Side-chain swaps in a nanobody against a Thermaceae response regulator receiver protein

The starting design is a 122-residue nanobody that sits against a response regulator receiver protein from Thermaceae, using both its framework and its CDR loops. All structures and binding outcomes here are predictions from computed complexes, not measurements.

Target sequence: MVDATSPPILVVSPSPTLKAQLELLVEELGLRWVSFSQAQEGLEFLKEHTPAAIILDEGLNPDAFAIAGRLKMIKRLRDVPLVLLVSEQNERTTITAEVSRVDHLLPKPIDRRRLKSLLRSLAHPRSENPLVD

Starting nanobody: QVQLVESGGGVVQAGGSLRLSCAASGSISNIYLMAWYRQAPGNVRRLVAAIDAGDGTTNYEDSVRGRFTISRDNAENTVSLQMNSLKPEDTAIYYCNVRFNSYYGEPGDSSWGQGTQVTVSS

The predicted pose of the binder on its target:
Amino acid sequence: MVDATSPPILVVSPSPTLKAQLELLVEELGLRWVSFSQAQEGLEFLKEHTPAAIILDEGLNPDAFAIAGRLKMIKRLRDVPLVLLVSEQNERTTITAEVSRVDHLLPKPIDRRRLKSLLRSLAHPRSENPLVD
Amino acid sequence: QVQLVESGGGVVQAGGSLRLSCAASGSISNIYLMAWYRQAPGNVRRLVAAIDAGDGTTNYEDSVRGRFTISRDNAENTVSLQMNSLKPEDTAIYYCNVRFNSYYGEPGDSSWGQGTQVTVSS
């Protein structure tokens, strides 16, 4: 059963196939989603809403790392978990994620189990013993 | 709500073709994406192909690109998947899916068909 009282997971990606895969994964966890293909749409949503977590695709224009950094400067959004999906996870992207205050840097193709576990833990904030399905 | 009626599944020899069809009816005005997913035994349901309900842009999983074609009927809310050069690894239950627009402040939603079996024999 979908938990209609939880804030949704925000997904922003220019890739319709990545969006659909992420949406399906969020649905499988019983969570709700809001998704957009363009960064501006996500930013407009964030002006009025605080999601449970934010998933950004490196393929966004403008640069997803820059977007993450800007969001983390906003007090209301600073503590919202932010996941950034990258084509390559290496020393350079790791350092850039740190500077941009990205909470979780994950490579593509998506490791379904890893992302599912992460999102489940984010849906139960301050949980001391989250159960893994 | 939305009703999805799938058809076209069956058994076919490797190298053969099948055409799947899915008709959407009911509350259909907010559909943004129509898609086909598949699930092989012991595996998770995965996206095969999708078509944007607005501009018709299509996307395919790499393993089917060049062999499968998703299309939308002009006059109907029907999405089809033409599957050519079928291989045994294409054997799965194929599911029709529609996804509804996210509005600012409102979560998105989706609806699923019951699935149709495609079996490709060597």

Numbering is sequential along each chain rather than by an antibody scheme, and residues are the binder's unless marked as the target's. Framework residues Tyr37 and Trp112 cover target Leu24 on a helix, while Leu47 and Asn59 rest on target Thr17. Tyr32 of CDR1 hydrogen-bonds to target Glu23, and Arg99 of CDR3 forms salt bridges with target Glu23 and Glu27. CDR3 also follows the target strand from Trp33 to Phe36. Each variant is built on the incumbent, the best design so far, and replaces it only by outperforming it.

1. In the Tyr104Trp/Gly108Ser variant, predicted recognition of the target is poorer than in the incumbent. Tyr104 originally lies against target Phe36, Glu44 and Phe45, and Gly108 shares a backbone hydrogen bond with target Trp33. Both CDR3 swaps add bulk, but the variant cannot be placed reliably, leaving the cause open.

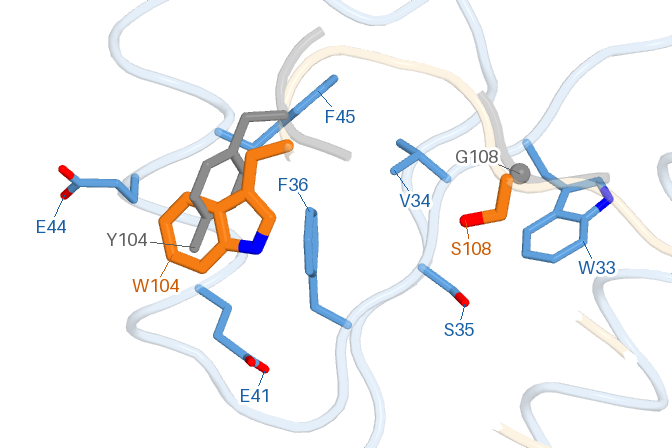
Tyr104Trp/Gly108Ser near target Trp33, Phe36 and Phe45, with old side chains gray, new ones orange and target residues blue. Dashes in these pictures mark polar contacts in a single prediction; only those that persist from model to model count as bonds in the text.

2. Carrying Ser102Glu/Gly105Ala, the binder is greatly impaired in predicted binding. In the incumbent, Ser102 touches target Val34 and bonds to the backbone of target Ser35, while Gly105 grazes target Phe45 and His49. A long, charged glutamate may fit poorly against the strand, though no dependable pose shows this.

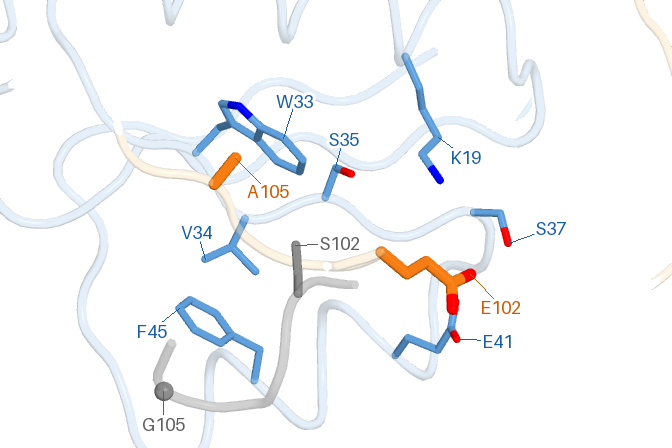
Ser102Glu/Gly105Ala laid onto the earlier pose, near target Val34, Ser35 and Phe45.

3. With Arg99Val/Gly105Gln/Gly108Asn in place, computed binding falls steeply. Valine cannot reproduce the salt bridges to target Glu23 and Glu27, and CDR3 also gives up two flexible glycines. Either loss could matter, and the new arrangement is uncertain.

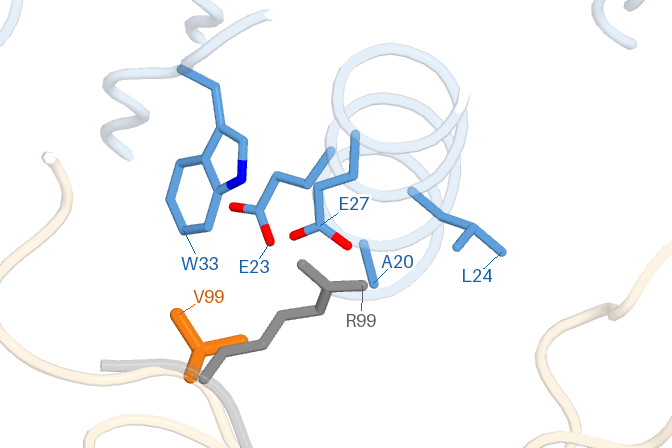
Arg99Val laid onto the earlier pose, near target Glu23 and Glu27.

4. Swapped into the incumbent, Tyr32Lys/Phe100Met severely impairs modelled binding. The tyrosine ring and hydroxyl that meet target Glu23 are removed, as is a phenylalanine that only brushes target Trp33. Lysine might be repelled by target Lys19, but without a trustworthy pose this is conjecture.

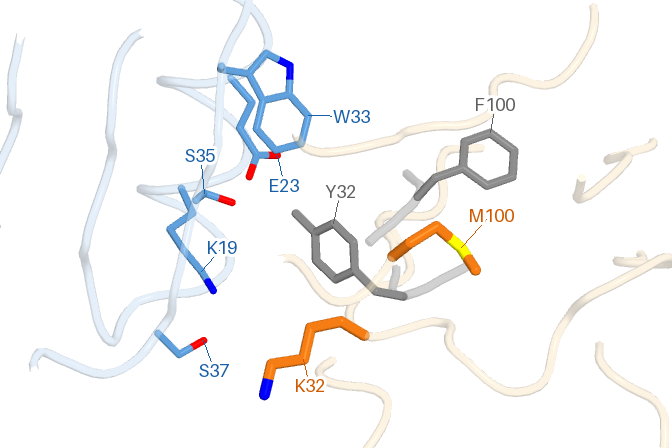
Tyr32Lys/Phe100Met near target Lys19, Glu23 and Trp33.

5. For Tyr32His/Asp109Tyr, the predicted consequence is a gain in complex formation. His32 keeps the hydrogen bond to target Glu23 and lies against target Lys19 and Trp33, while Leu33 and Leu47 gain contact with target Ala20. Tyr109 hardly reaches the target, though removing a negative charge near target Glu27 may help. Ser102 loses its bond to the strand, yet both swaps carry forward.

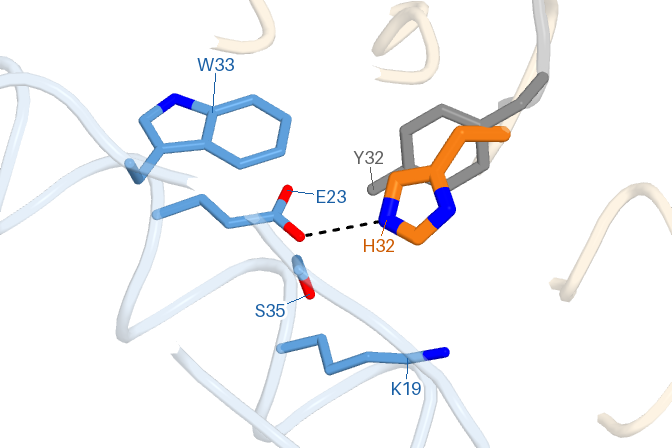
Tyr32His among target Lys19, Glu23 and Trp33.

6. His32Arg/Tyr109Gly is expected to weaken the complex. The new arginine forms a salt bridge with target Glu23 but brings its positive charge close to target Lys19, and neighbouring Leu33 loses its packing on the helix. Repulsion may outweigh the new attraction. Position 109 remains peripheral.

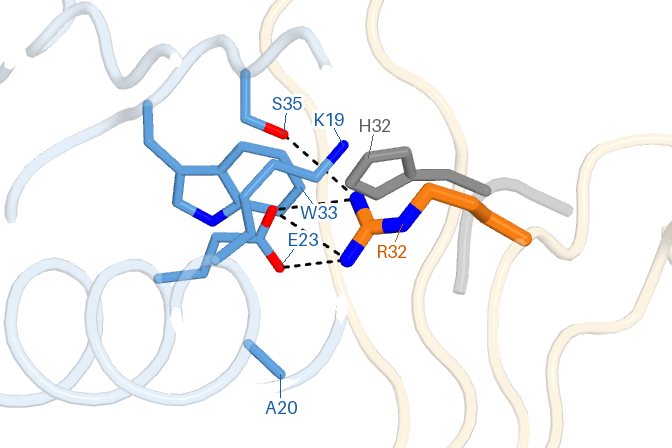
His32Arg near target Lys19 and Glu23.

7. In the Asn59Ser/Arg99Asp variant, predicted recognition is far poorer. In the incumbent, Asn59 of CDR2 touches target Pro16 and hydrogen-bonds to target Thr17, while Arg99 pairs with target Glu23 and Glu27. Aspartate would probably repel those glutamates, although no reliable pose emerges.

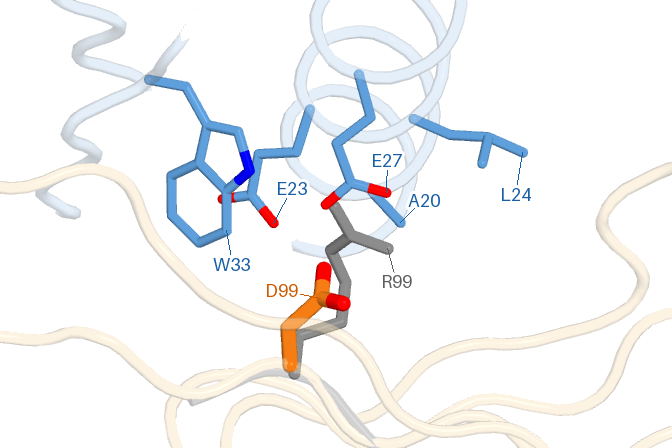
Arg99Asp laid onto the earlier pose, near target Glu23 and Glu27.

8. Carrying Gly108Ser alone, the binder is impaired in computed binding. Serine touches target Trp33 and bonds to its backbone, replacing glycine's backbone-to-backbone bond, while Arg99 loses contact with target Ala20. These small changes do not clearly explain the decline.

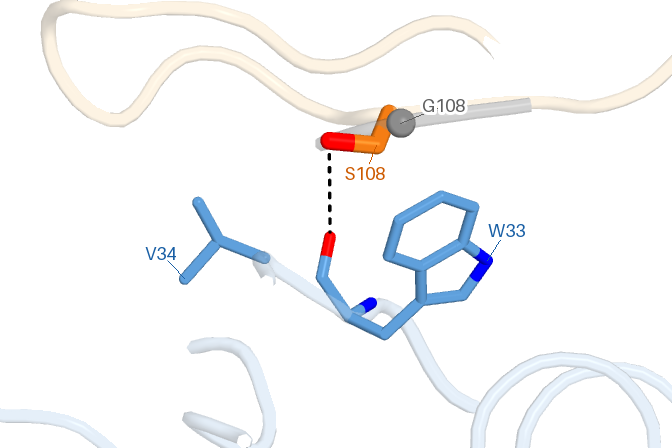
Gly108Ser beside target Trp33 and Val34.

9. With Thr58Ala/Tyr103Pro in place, predicted binding rises, and both swaps are kept. Position 58 in CDR2 only skims target Pro16 before and after, and neither residue at 103 holds a steady contact. The contacts offer no explanation, though proline may restrict CDR3 to a useful shape.

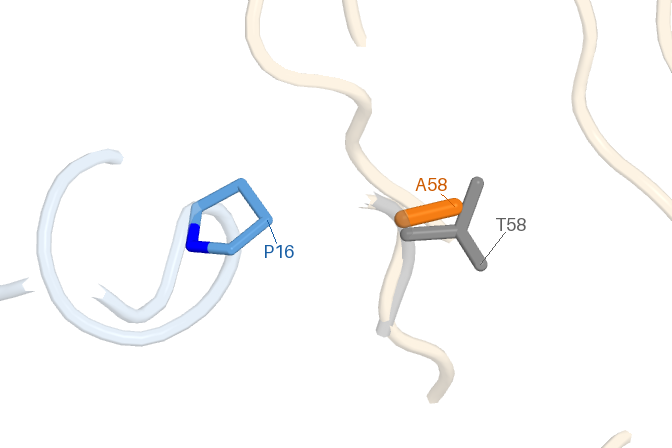
Thr58Ala beside target Pro16.

10. Introduced into the incumbent, Tyr104His/Gly108Tyr impairs modelled binding. Position 104 loses a faint contact with target His49, position 108 loses its backbone bond to target Trp33, and Pro107 leaves target Arg32. Tyrosine may be too large to lie along the strand here.

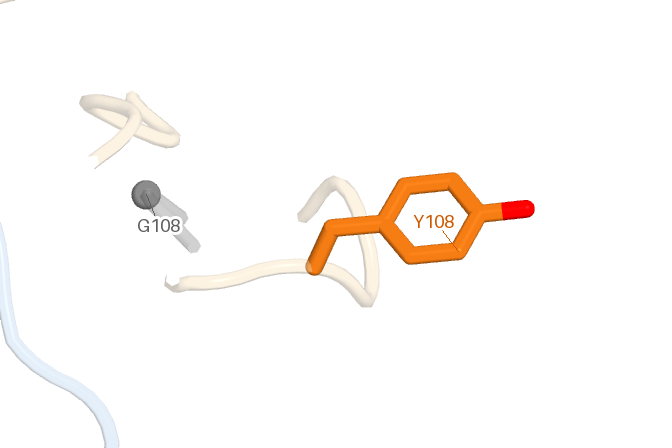
Gly108Tyr with the old binder laid onto the new pose and no target residue near enough to draw.

11. For Gly108Ser on the present incumbent, the computed result is a gain, and the swap is kept. Serine again touches target Trp33 and bonds to its backbone. Now, however, Asn101 gains packing against target Trp33 and Ser35, and Pro103 against target Val34, although Pro107 leaves target Arg32. Only Thr58Ala/Tyr103Pro distinguishes this design from variant 8, so serine's value depends on its background, plausibly through loop shape.

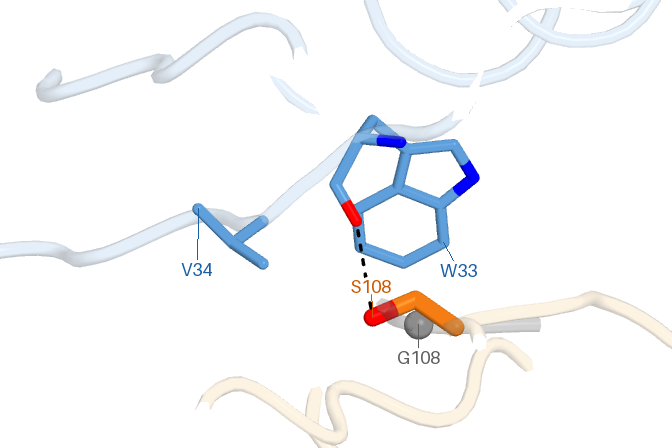
Gly108Ser with target Trp33 and Val34.

12. Asn101Ser/Ser108Gly/Tyr109Glu is expected to weaken the complex. The shorter residues at 101 and 108 lose their hydrogen bonds to the backbone of target Ser35 and Trp33, and Pro103 parts from target Val34, Phe36 and Phe45. A looser hold on the strand is a likely cause, and Glu109 also returns negative charge near target Glu27.

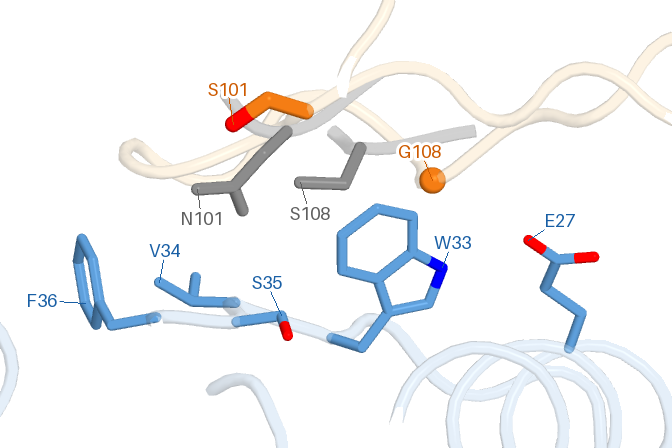
Asn101Ser/Ser108Gly along target Trp33, Val34 and Ser35.

13. In the His32Tyr/Tyr104Arg/Pro107Val variant, predicted recognition improves, and all three swaps carry forward. The restored Tyr32 keeps the bond to target Glu23, adds packing there and also bonds to target Trp33. Arg104 gives up contact with target Phe45 and His49, and Val107 only grazes the strand. Tyr37 and Arg99 gain bonds to the target helix backbone, perhaps offsetting the lost salt bridge to target Glu27. No single swap can be credited.

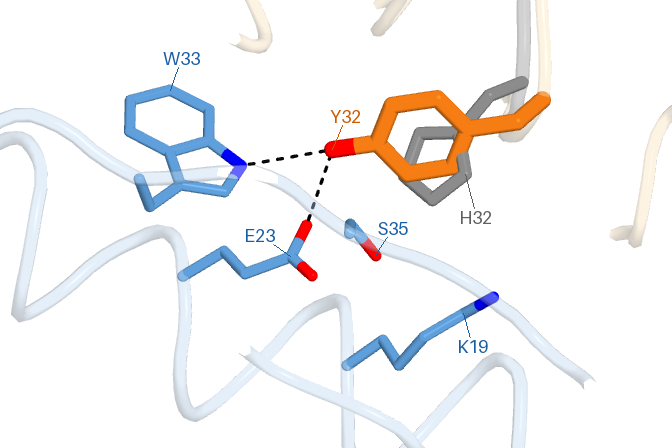
His32Tyr among target Lys19, Glu23, Trp33 and Ser35.

14. Carrying Glu106Ser/Ser108Gln, the binder is greatly impaired in predicted binding. Ser106 retains little of glutamate's contact with target His49. Gln108 adds hydrogen bonds and packing along the strand, but Tyr32 loses contact with target Ser35, and Leu33 with target Pro16 and Ala20. The longer side chain may win its contacts at the expense of CDR1.

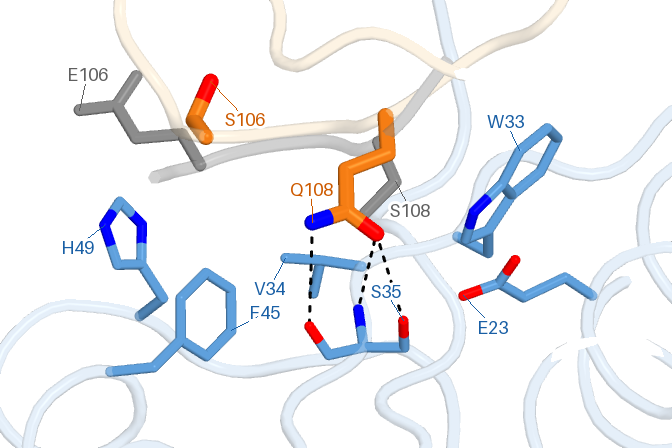
Glu106Ser/Ser108Gln near target Trp33, Ser35 and His49.

15. With Tyr32Arg/Asp52Glu/Ser110Val in place, computed binding falls sharply. The binder shifts, and arginine again pairs with target Glu23 while sitting near the like charge of target Lys19. Glu52 in CDR2 touches target Pro16 instead of bonding to target Ser37. Val110, lacking a hydroxyl, loses the bond to target Glu27.

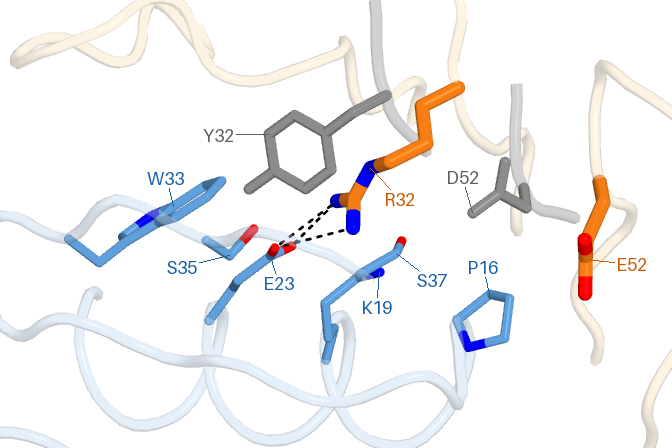
Tyr32Arg/Asp52Glu near target Pro16, Lys19, Glu23 and Ser37.

16. Swapped into the incumbent, Leu33Phe/Gly105Asn severely impairs modelled binding. Leucine spans target Pro16 and Ala20, whereas phenylalanine meets only the latter, and Asn105 loses glycine's light contacts. The pose moves, costing Tyr32 and Tyr37 hydrogen bonds, perhaps because the rigid ring fits poorly against the helix.

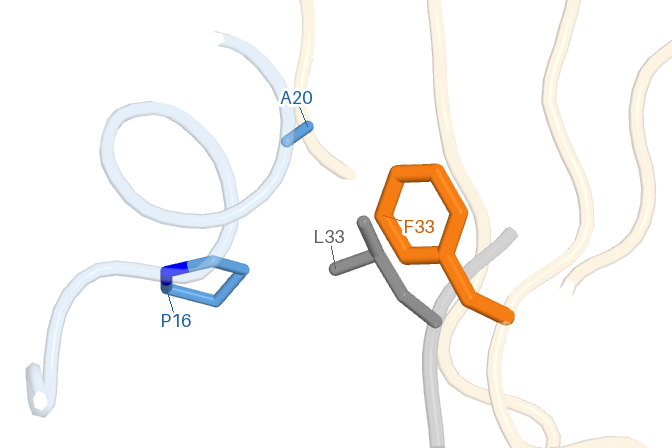
Leu33Phe beside target Pro16 and Ala20.

17. For Pro103Tyr/Val107Pro/Tyr109Ser, the predicted consequence is a large loss. Pro107 settles against target Arg32, and positions 103 and 109 still make little or no contact. Elsewhere, Arg99 regains its salt bridge to target Glu27 but loses its bond to the backbone of target Lys19, and Asp52 loses its bond to target Ser37. Relocating the proline may act indirectly by reshaping CDR3.

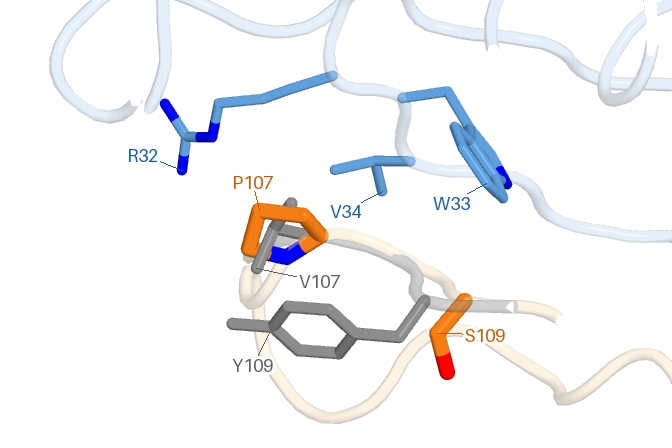
Val107Pro/Tyr109Ser near target Arg32, Trp33 and Val34.

18. Thr57Val/Arg99Leu/Ser108Gln is expected to weaken the complex greatly. In the incumbent, Thr57 rests on target Pro16, Ser108 bonds to the strand, and Arg99 engages both target Glu23 and the helix backbone. Leucine's side chain can make none of arginine's polar interactions, but the pose is unresolved and the other swaps may contribute.

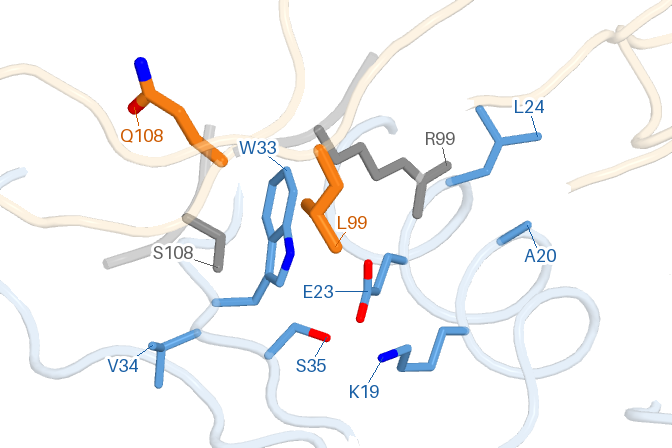
Arg99Leu/Ser108Gln laid onto the earlier pose, near target Ala20, Glu23 and Trp33.

The best design overall is variant 13: QVQLVESGGGVVQAGGSLRLSCAASGSISNIYLMAWYRQAPGNVRRLVAAIDAGDGTANYEDSVRGRFTISRDNAENTVSLQMNSLKPEDTAIYYCNVRFNSPRGEVSYSSWGQGTQVTVSS

It differs from the start by Thr58Ala/Tyr103Pro/Tyr104Arg/Pro107Val/Gly108Ser/Asp109Tyr, has a confidently modelled interface and is predicted to bind far better.

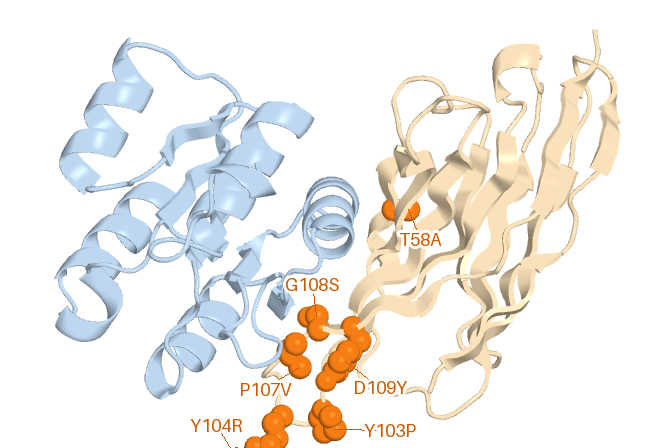
The final complex, with the target pale blue, the binder pale orange and side chains that differ from the start as orange spheres.

On the target helix, the predictions favor nonpolar and aromatic cover: Leu33, Tyr37, Leu47 and Trp112 over target Pro16, Thr17, Ala20 and Leu24. At target Glu23, they favor Arg99 together with a hydrogen-bonding ring, tyrosine or histidine, at binder position 32. Short polar side chains complete the interface, with Asn101 and Ser108 along the target strand, Asp52 at target Ser37 and Ser110 at target Glu27. Serine at 108 is favored only with Ala58 and Pro103 already present.

The predictions disfavor replacing Arg99, putting lysine or arginine at position 32 near target Lys19, enlarging Leu33, and going beyond serine's size at 108. These cautions come from combined swaps, so each is an inference. More broadly, the predictions favor holding helix and strand together over adding contacts on one at the cost of the other.